The binder, a nanobody, covered a largely helical surface of its target, a WXG100 family type VII secretion target protein from Clostridium. Acidic and polar side chains lay among aromatic and aliphatic ones there. All structures and binding outcomes here are computer predictions, not measurements.

Target sequence: MDFKLDIGELTNTINEYENIIKTLEEEKENINKTIAELTEAGWSGEAKDKFMEKHIKNQEFYTNLIEDIKYTKNALENEEKPRAVRLKKQSEDFVKGAKYSKHCRFYICFDDLHNESCIS

Starting nanobody: QVQLVESGGGSVQAGGSLRLSCAASGRFFFAFIMAWFRQAPGKERENVAVIRASGRKTYYAESVKGRFTISRDNAKNTVYLQMNSLKPEDTAVYYCAAGGPFIFRLGEPESYEYWGQGTQVTVSS

A model of the two together, with the target as the first chain:
């Protein structure tokens, strides 16, 4: 029924994921830049070594998270949103055919249509 | 919003193989991190395997590495667990679980929003 709303929600989600990807990539870069700056300024020793062990694991986590979000965004953009657009058009064409079919005695099914239920 | 249904459980002799399937209903299966957990009688539920959304990254409990393989078919909304070289200690109810991409602790049950009802796997000596 709400194909237009579904398309809008998908579009907003795609845009949000795009922004999240950019933010995460920037934060990854900024953290490495900060470490480089602190090291240049003399940061060293056991506390830095322990931080770097956790940092490597955190970098792997963010890399995997970014990869998952990119995969999801691409699937929404290239598959789900186009599917929603096609379904909306098919629903619109079906309603046009239902008005014609009503004149030809097949409209009973389409009169019960609330944009989605009669087709399935 | 997502329903998960496991299948493929049963009884098998030690050394045998089983393939579990988890069929997901609902939209956006491709966006979920999927996992298998198991729970033996009297024990806590434990993670067996995890597969990330793309299917390219997988994780295994040490006790099943080299014997179990997790995979997914995003076109069929299905996750699989191929279990080879089964041992009596693999006897448990196996659960399929799904969670969104923002899971920090992949092996923790509380990280997953959706769960199946489980399928029994029994491995006899």
């Amino acid at each position: 029924m709400d194909f237009k709303l579904d398309i809008g929600e998908l579009t907003n989600t795609i845009n949000e994921y795009e922004n999240i990807i950019k933010t995460l990539e920037e934060e990854k870069e900024n953290i490495n830049k900060t470490i480089a700056e602190l090291t240049e300024a003399g940061w060293s020793g056991e506390a830095k070594d322990k931080f770097m062990e956790k940092h490597i694991k955190n970098q792997e986590f963010y890399t995997n998270l970014i990869e998952d979000i990119k995969y999801t965004k691409n699937a929404l953009e290239n598959e789900e949103k186009p599917r929603a657009v096609r379904l909306k058009k098919q629903s619109e064409d079906f309603v046009k055919g239902a008005k014609y079919s009503k004149h030809c005695r097949f409209y009973i099914c389409f009169d019960d249509l609330h944009n989605e239920s009669c087709i399935s | 919003q997502v329903q998960l249904v496991e299948s493929g459980g049963g009884s098998v002799q030690a050394g045998g193989s089983l393939r579990l399937s988890c069929a997901a209903s609902g939209r956006f299966f491709f966006a979920f991190i999927m996992a298998w957990f198991r729970q033996a009688p009297g024990k806590e539920r434990e993670n067996v395997a995890v597969i990330r959304a793309s299917g390219r990254k997988t994780y295994y409990a040490e006790s099943v590495k080299g014997r179990f393989t997790i995979s997914r078919d995003n076109a069929k909304n299905t996750v699989y667990l191929q279990m080879n070289s089964l041992k009596p200690e693999d006897t448990a109810v196996y659960y399929c679980a799904a969670g969104g991409p923002f899971i920090f602790r992949l092996g923790e049950p509380e990280s997953y929003e959706y769960w199946g009802q489980g399928t029994q796997v029994t491995v006899s000596s």

Residues are numbered sequentially along each chain, not by an antibody scheme. Each mutant was made from the best design so far, called the parent.

## Mutant 1: A31D

Ala31, in the binder's CDR1 loop, had no assignable contacts because the starting design could not be placed reliably. Binding was evaluated for A31D, which was predicted to hurt it. The mutant's placement was also uncertain, so contacts could not explain the loss.

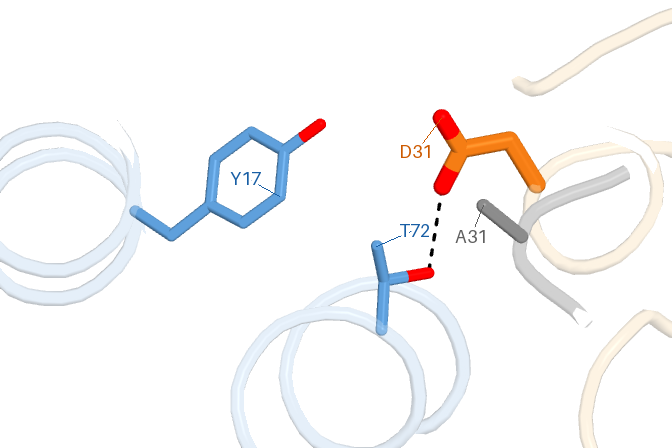
A31D is shown with target Tyr17 and Thr72, with the old side chain gray, the new one orange and target residues blue. In every panel, a dashed line is a polar contact in that particular model; only those that persist from model to model count as bonds in the text.

## Mutant 2: A53P

Ala53, in CDR2, likewise had no dependable partners. Scoring A53P suggested far better binding, and this mutant became the parent. The binder now had a defined pose, with Pro53 against target Asp68 and Tyr71. Proline restricts the backbone, so it may have steadied the loop while offering its ring to the tyrosine.

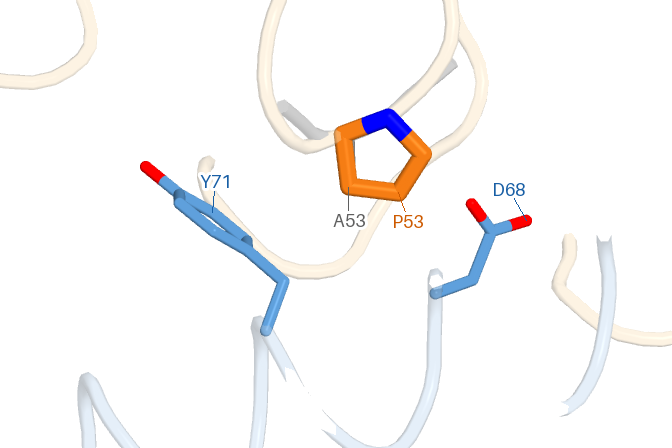
A53P is shown with target Asp68 and Tyr71.

## Mutant 3: G100S+R105Y

Neither Gly100 nor Arg105, both in CDR3, touched the target consistently. The predicted affinity of G100S+R105Y was higher than the parent's, and both swaps were kept. The new residues made no lasting contacts either, but binder Pro101 moved from target Leu65 to Asp68. One or both swaps may have reshaped the loop.

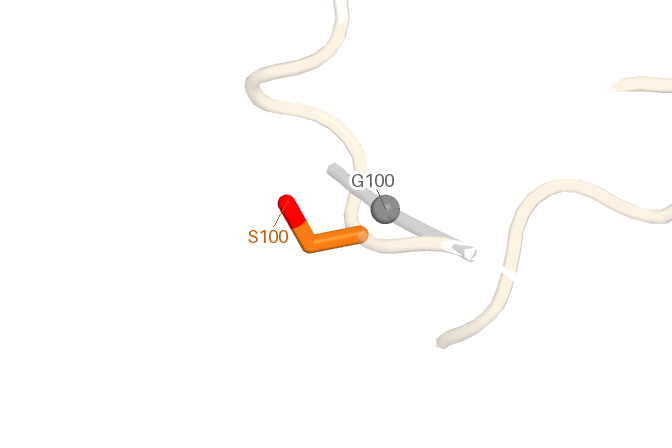
G100S is shown, with no target residue near enough to draw.

## Mutant 4: F30D

Phe30, in CDR1, lay across target Thr72, Ala75, Leu76 and Glu80. Computationally, the F30D mutant bound far less favorably than the parent. Asp30 lost that packing and sat near target Glu79. The swap probably both uncovered a partly hydrophobic patch and brought two negative charges together.

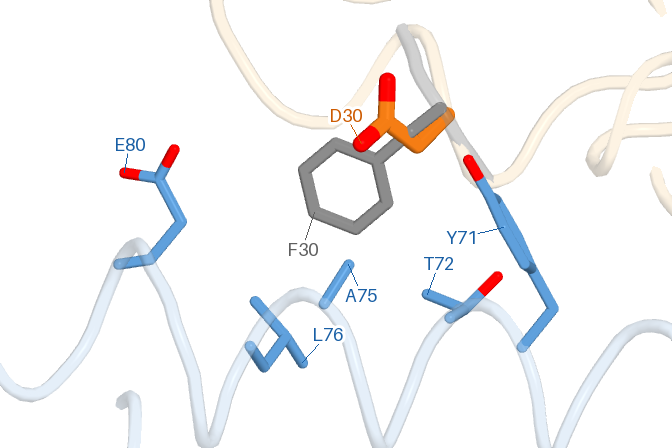
F30D is shown with target Tyr71, Thr72, Ala75, Leu76 and Glu80.

## Mutant 5: Y59F

Tyr59, in CDR2, formed a hydrogen bond with target Asn64. When evaluated, Y59F neither helped nor hurt predicted binding, and the parent stayed. Lacking the hydroxyl, Phe59 only grazed Asn64. The bond was apparently worth little, as often happens when water can take a partner's place.

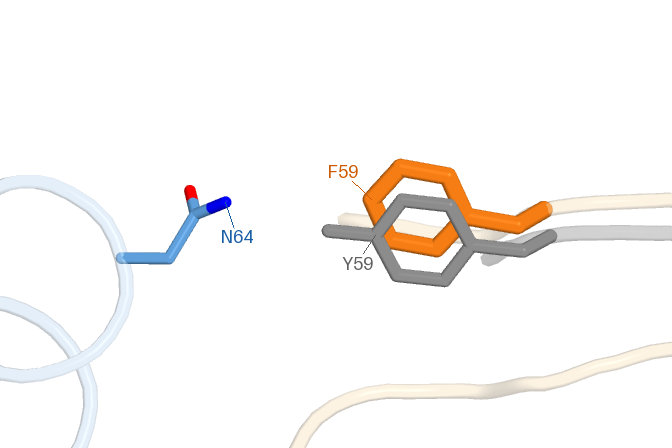
Y59F is shown with target Asn64.

## Mutant 6: S54I

Ser54, in CDR2, rested against target Tyr71. Scoring S54I suggested much poorer binding. Ile54 still met Tyr71, but the salt bridges from binder Arg27 to target Asp6 and from binder Lys57 to target Glu67 disappeared, as did binder Tyr59's hydrogen bond. The bulkier, branched side chain may have levered the binder out of position.

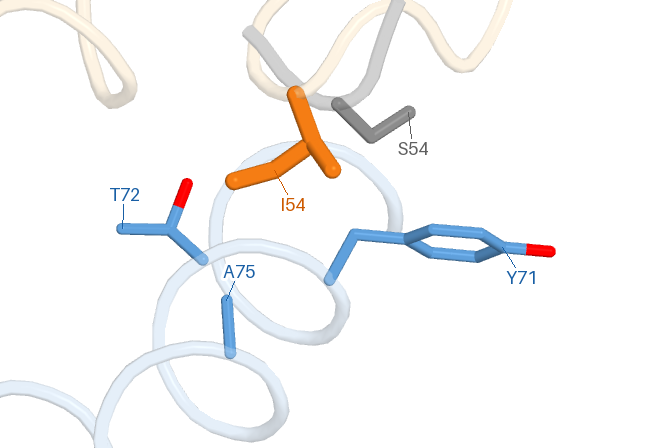
S54I is shown with target Tyr71, Thr72 and Ala75, with the parent laid onto the mutant's pose.

## Mutant 7: R52Y

Arg52, in CDR2, packed against target Asn64 and Asp68 and formed a salt bridge with the latter. The modelled affinity of R52Y fell far below the parent's. No reliable pose remained. Tyrosine cannot replace arginine's positive charge, so the pairing with Asp68 had probably been an anchor.

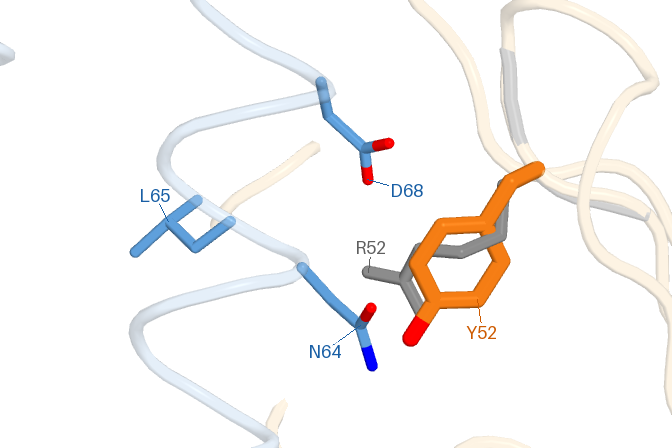
R52Y is shown on the parent's pose, with target Asn64, Leu65 and Asp68.

## Mutant 8: A31L+S54G

Binder Ala31 sat against target Thr72, and binder Ser54 against target Tyr71. In the computation, A31L+S54G bound much less favorably than the parent. Its position on the target became uncertain. Leucine might have crowded the helix, or glycine loosened CDR2, but the two effects could not be separated.

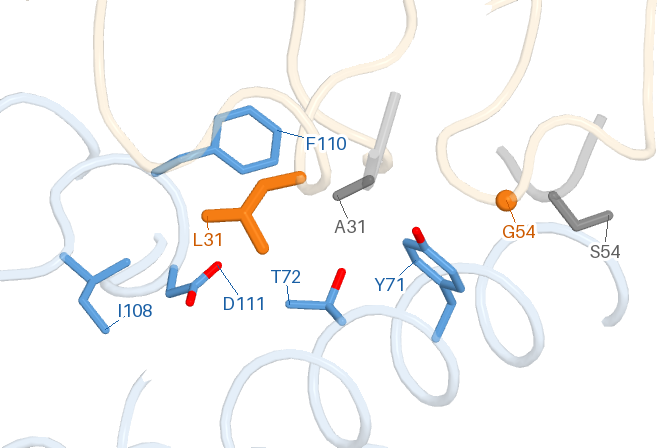
A31L+S54G is shown with target Tyr71, Thr72, Ile108, Phe110 and Asp111.

## Mutant 9: F30L+Y59R

Binder Phe30 covered target Thr72, Ala75, Leu76 and Glu80, while binder Tyr59 bonded to target Asn64. Evaluated together, F30L+Y59R hurt predicted binding.

Leu30 kept Thr72 and Ala75, adding a backbone hydrogen bond to the former, but no longer reached Leu76 or Glu80. Arg59 found no regular partner. Binder Arg27 switched from target Asp6 to Glu9, and binder Phe28 left target Leu10. Leucine may have been too small to keep CDR1 seated, although Arg59 could have shared the blame.

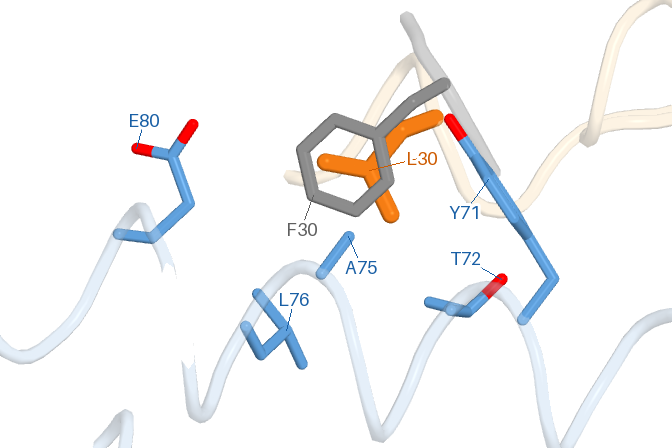
F30L is shown with target Tyr71, Thr72, Ala75, Leu76 and Glu80.

## Mutant 10: F32Y+Y59T

Phe32, in CDR1, had no persistent target contact, and binder Tyr59 still bonded to target Asn64. Scoring F32Y+Y59T suggested better binding, and the pair was carried forward. Neither Tyr32 nor Thr59 engaged the target steadily, so contacts did not explain the gain. The hydrogen bond at position 59 again looked dispensable.

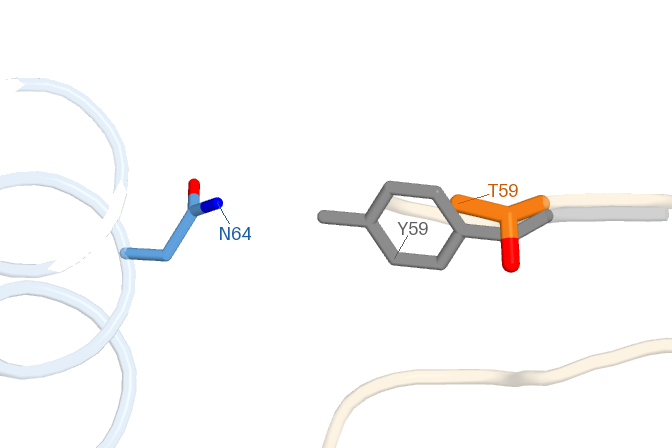
Y59T is shown with target Asn64.

## Mutant 11: R27K+K57L

Binder Arg27 formed salt bridges with target Asp6 and Glu80. Binder Lys57 hydrogen-bonded to target Asn64 and paired with target Glu67. The expected affinity of R27K+K57L was lower than the parent's.

Lys27 merely brushed target Lys4, and Leu57 scarcely reached Asn64. Lysine retained the charge at position 27 but lacked arginine's broad guanidinium group, which may have been needed to span both acids. Leucine could form neither of Lys57's bonds, so either swap could have contributed.

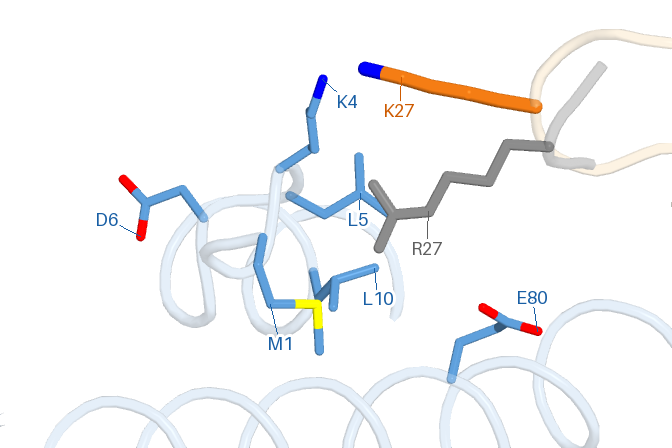
R27K is shown with target residues including Lys4, Asp6 and Glu80.

## Mutant 12: S54L

Binder Ser54 still leaned on target Tyr71. Computationally, S54L bound far worse than the parent. The mutant could not be placed with confidence. Together with the isoleucine result, this suggested too little room here for a large hydrophobic side chain, wherever it branched.

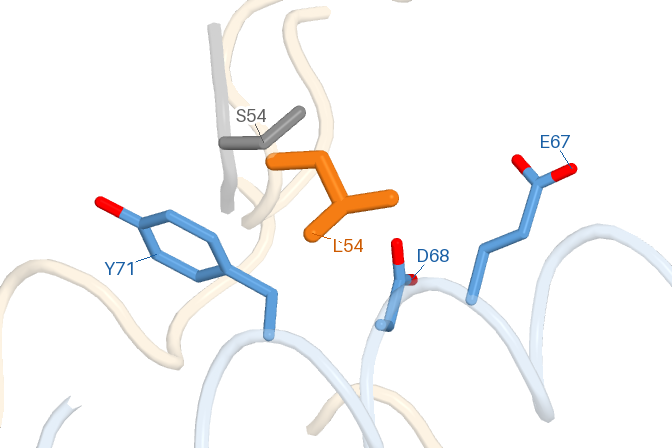
S54L is shown on the parent's pose, with target Glu67, Asp68 and Tyr71.

## Mutant 13: P101M+I103Y

In CDR3, Pro101 packed against target Asp68, and Ile103 skimmed target Phe61. On evaluation, P101M+I103Y made little difference to predicted binding and was not kept. Met101 spread over target Leu65, Asp68 and Ile69, while Tyr103 still hardly met Phe61. Binder Ala31 lost its contact with target Thr72, so packing gained in one loop may have been offset in another.

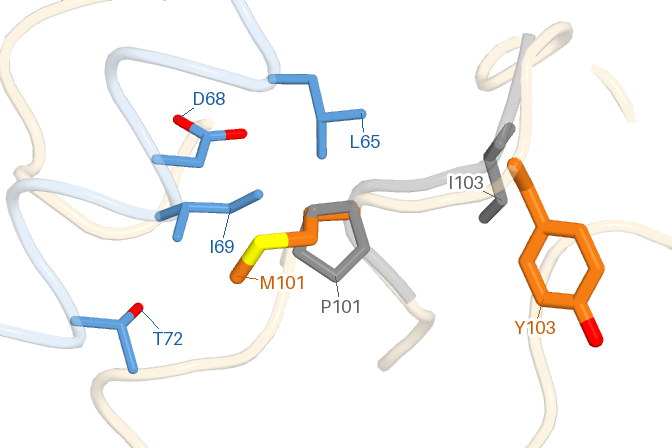
P101M+I103Y is shown with target Leu65, Asp68, Ile69 and Thr72.

## Mutant 14: F30A+S54G

Binder Phe30 occupied its patch between target Thr72 and Glu80, and binder Ser54 touched target Tyr71. Scoring F30A+S54G pointed to much poorer binding.

Both new residues only grazed Tyr71, and the pose shifted. Binder Arg27 and Phe28 left target Asp6 and Leu10 for target Phe106 and Ile108. Binder Lys57 lost its hydrogen bond to target Asn64, whose backbone bonded to binder Arg56. Losing the Phe30 ring plausibly unseated CDR1, though the glycine swap was never tested alone.

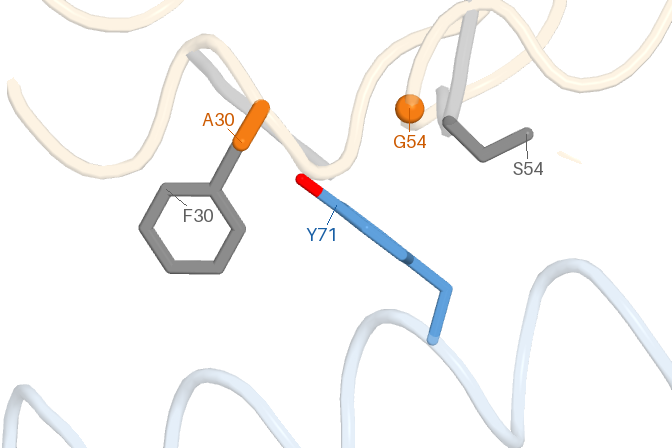
F30A+S54G is shown with target Tyr71, with the parent laid onto the mutant's pose.

## Mutant 15: K57T+F104Y

Binder Lys57 engaged target Asn64 and Glu67, while Phe104, in CDR3, lay on target Phe61. The computed affinity of K57T+F104Y about matched that of the parent, which was retained. Thr57 made only glancing contact with lysine's former partners. Tyr104 kept Phe61 and added a hydrogen bond to target Asn58. Either that bond compensated, or the lysine had mattered little.

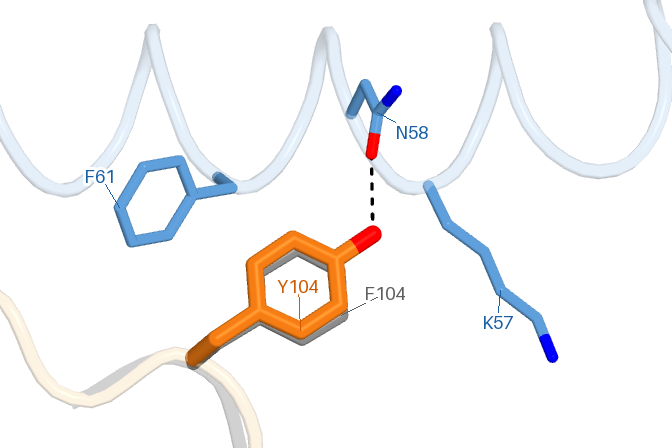
F104Y is shown with the target's Lys57, Asn58 and Phe61.

## Mutant 16: R56K+G107W

Arg56 in CDR2 and Gly107 in CDR3 both lacked stable target contacts. As modelled, R56K+G107W bound comparably to the parent and was not adopted. Lys56 and Trp107 found no lasting partners either, suggesting that both positions lay outside the working interface.

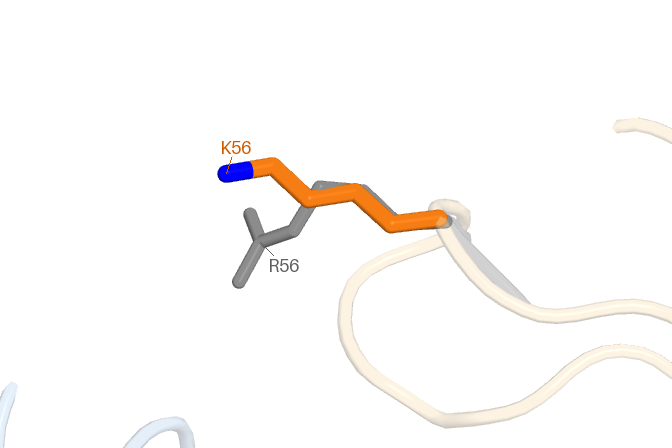
R56K is shown, with no target residue close enough to appear.

## The final design and what the target favored

The best design carried F32Y+A53P+Y59T+G100S+R105Y. It had a confidently modelled interface and was predicted to bind far better than the start.

Final nanobody: QVQLVESGGGSVQAGGSLRLSCAASGRFFFAYIMAWFRQAPGKERENVAVIRPSGRKTTYAESVKGRFTISRDNAKNTVYLQMNSLKPEDTAVYYCAAGSPFIFYLGEPESYEYWGQGTQVTVSS

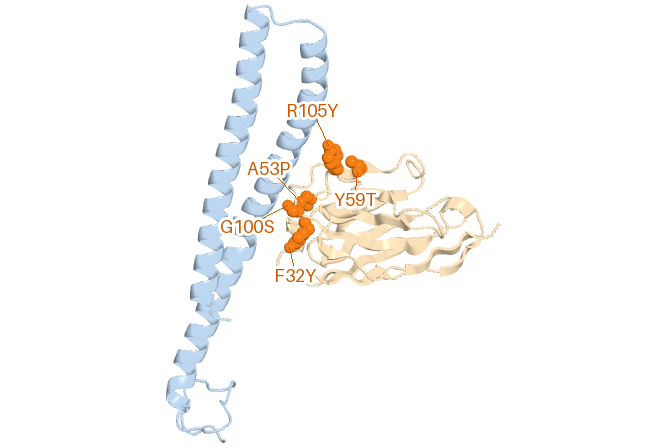
The final complex is shown with the target pale blue, the binder pale orange and the side chains changed from the start as orange spheres.

The predictions favored a CDR2 fitted closely to target Asp68 and Tyr71, with arginine at binder position 52 for the salt bridge, proline at 53 and a small serine at 54. Framework Asn74 added a hydrogen bond to Tyr71. In CDR1 they favored an aromatic Phe30 over target Thr72, Ala75, Leu76 and Glu80, a small Ala31, and probably Arg27 between target Asp6 and Glu80.

Hydrophobic packing extended the interface, with binder Phe28 on target Leu10 and Leu76, binder Phe102 on target Leu65 and Ile69, and binder Phe104 on target Phe61, although the first two were never varied. Binder Ser100 with Tyr105, and Tyr32 with Thr59, were favored as pairs despite making no steady contact.

The predictions argued against aspartate at binder positions 30 and 31, bulky aliphatic residues at 54 and trading Arg52 for tyrosine. Less certainly, because the evidence came from paired swaps, they also discouraged smaller hydrophobic residues at 30, leucine at 31 and glycine at 54.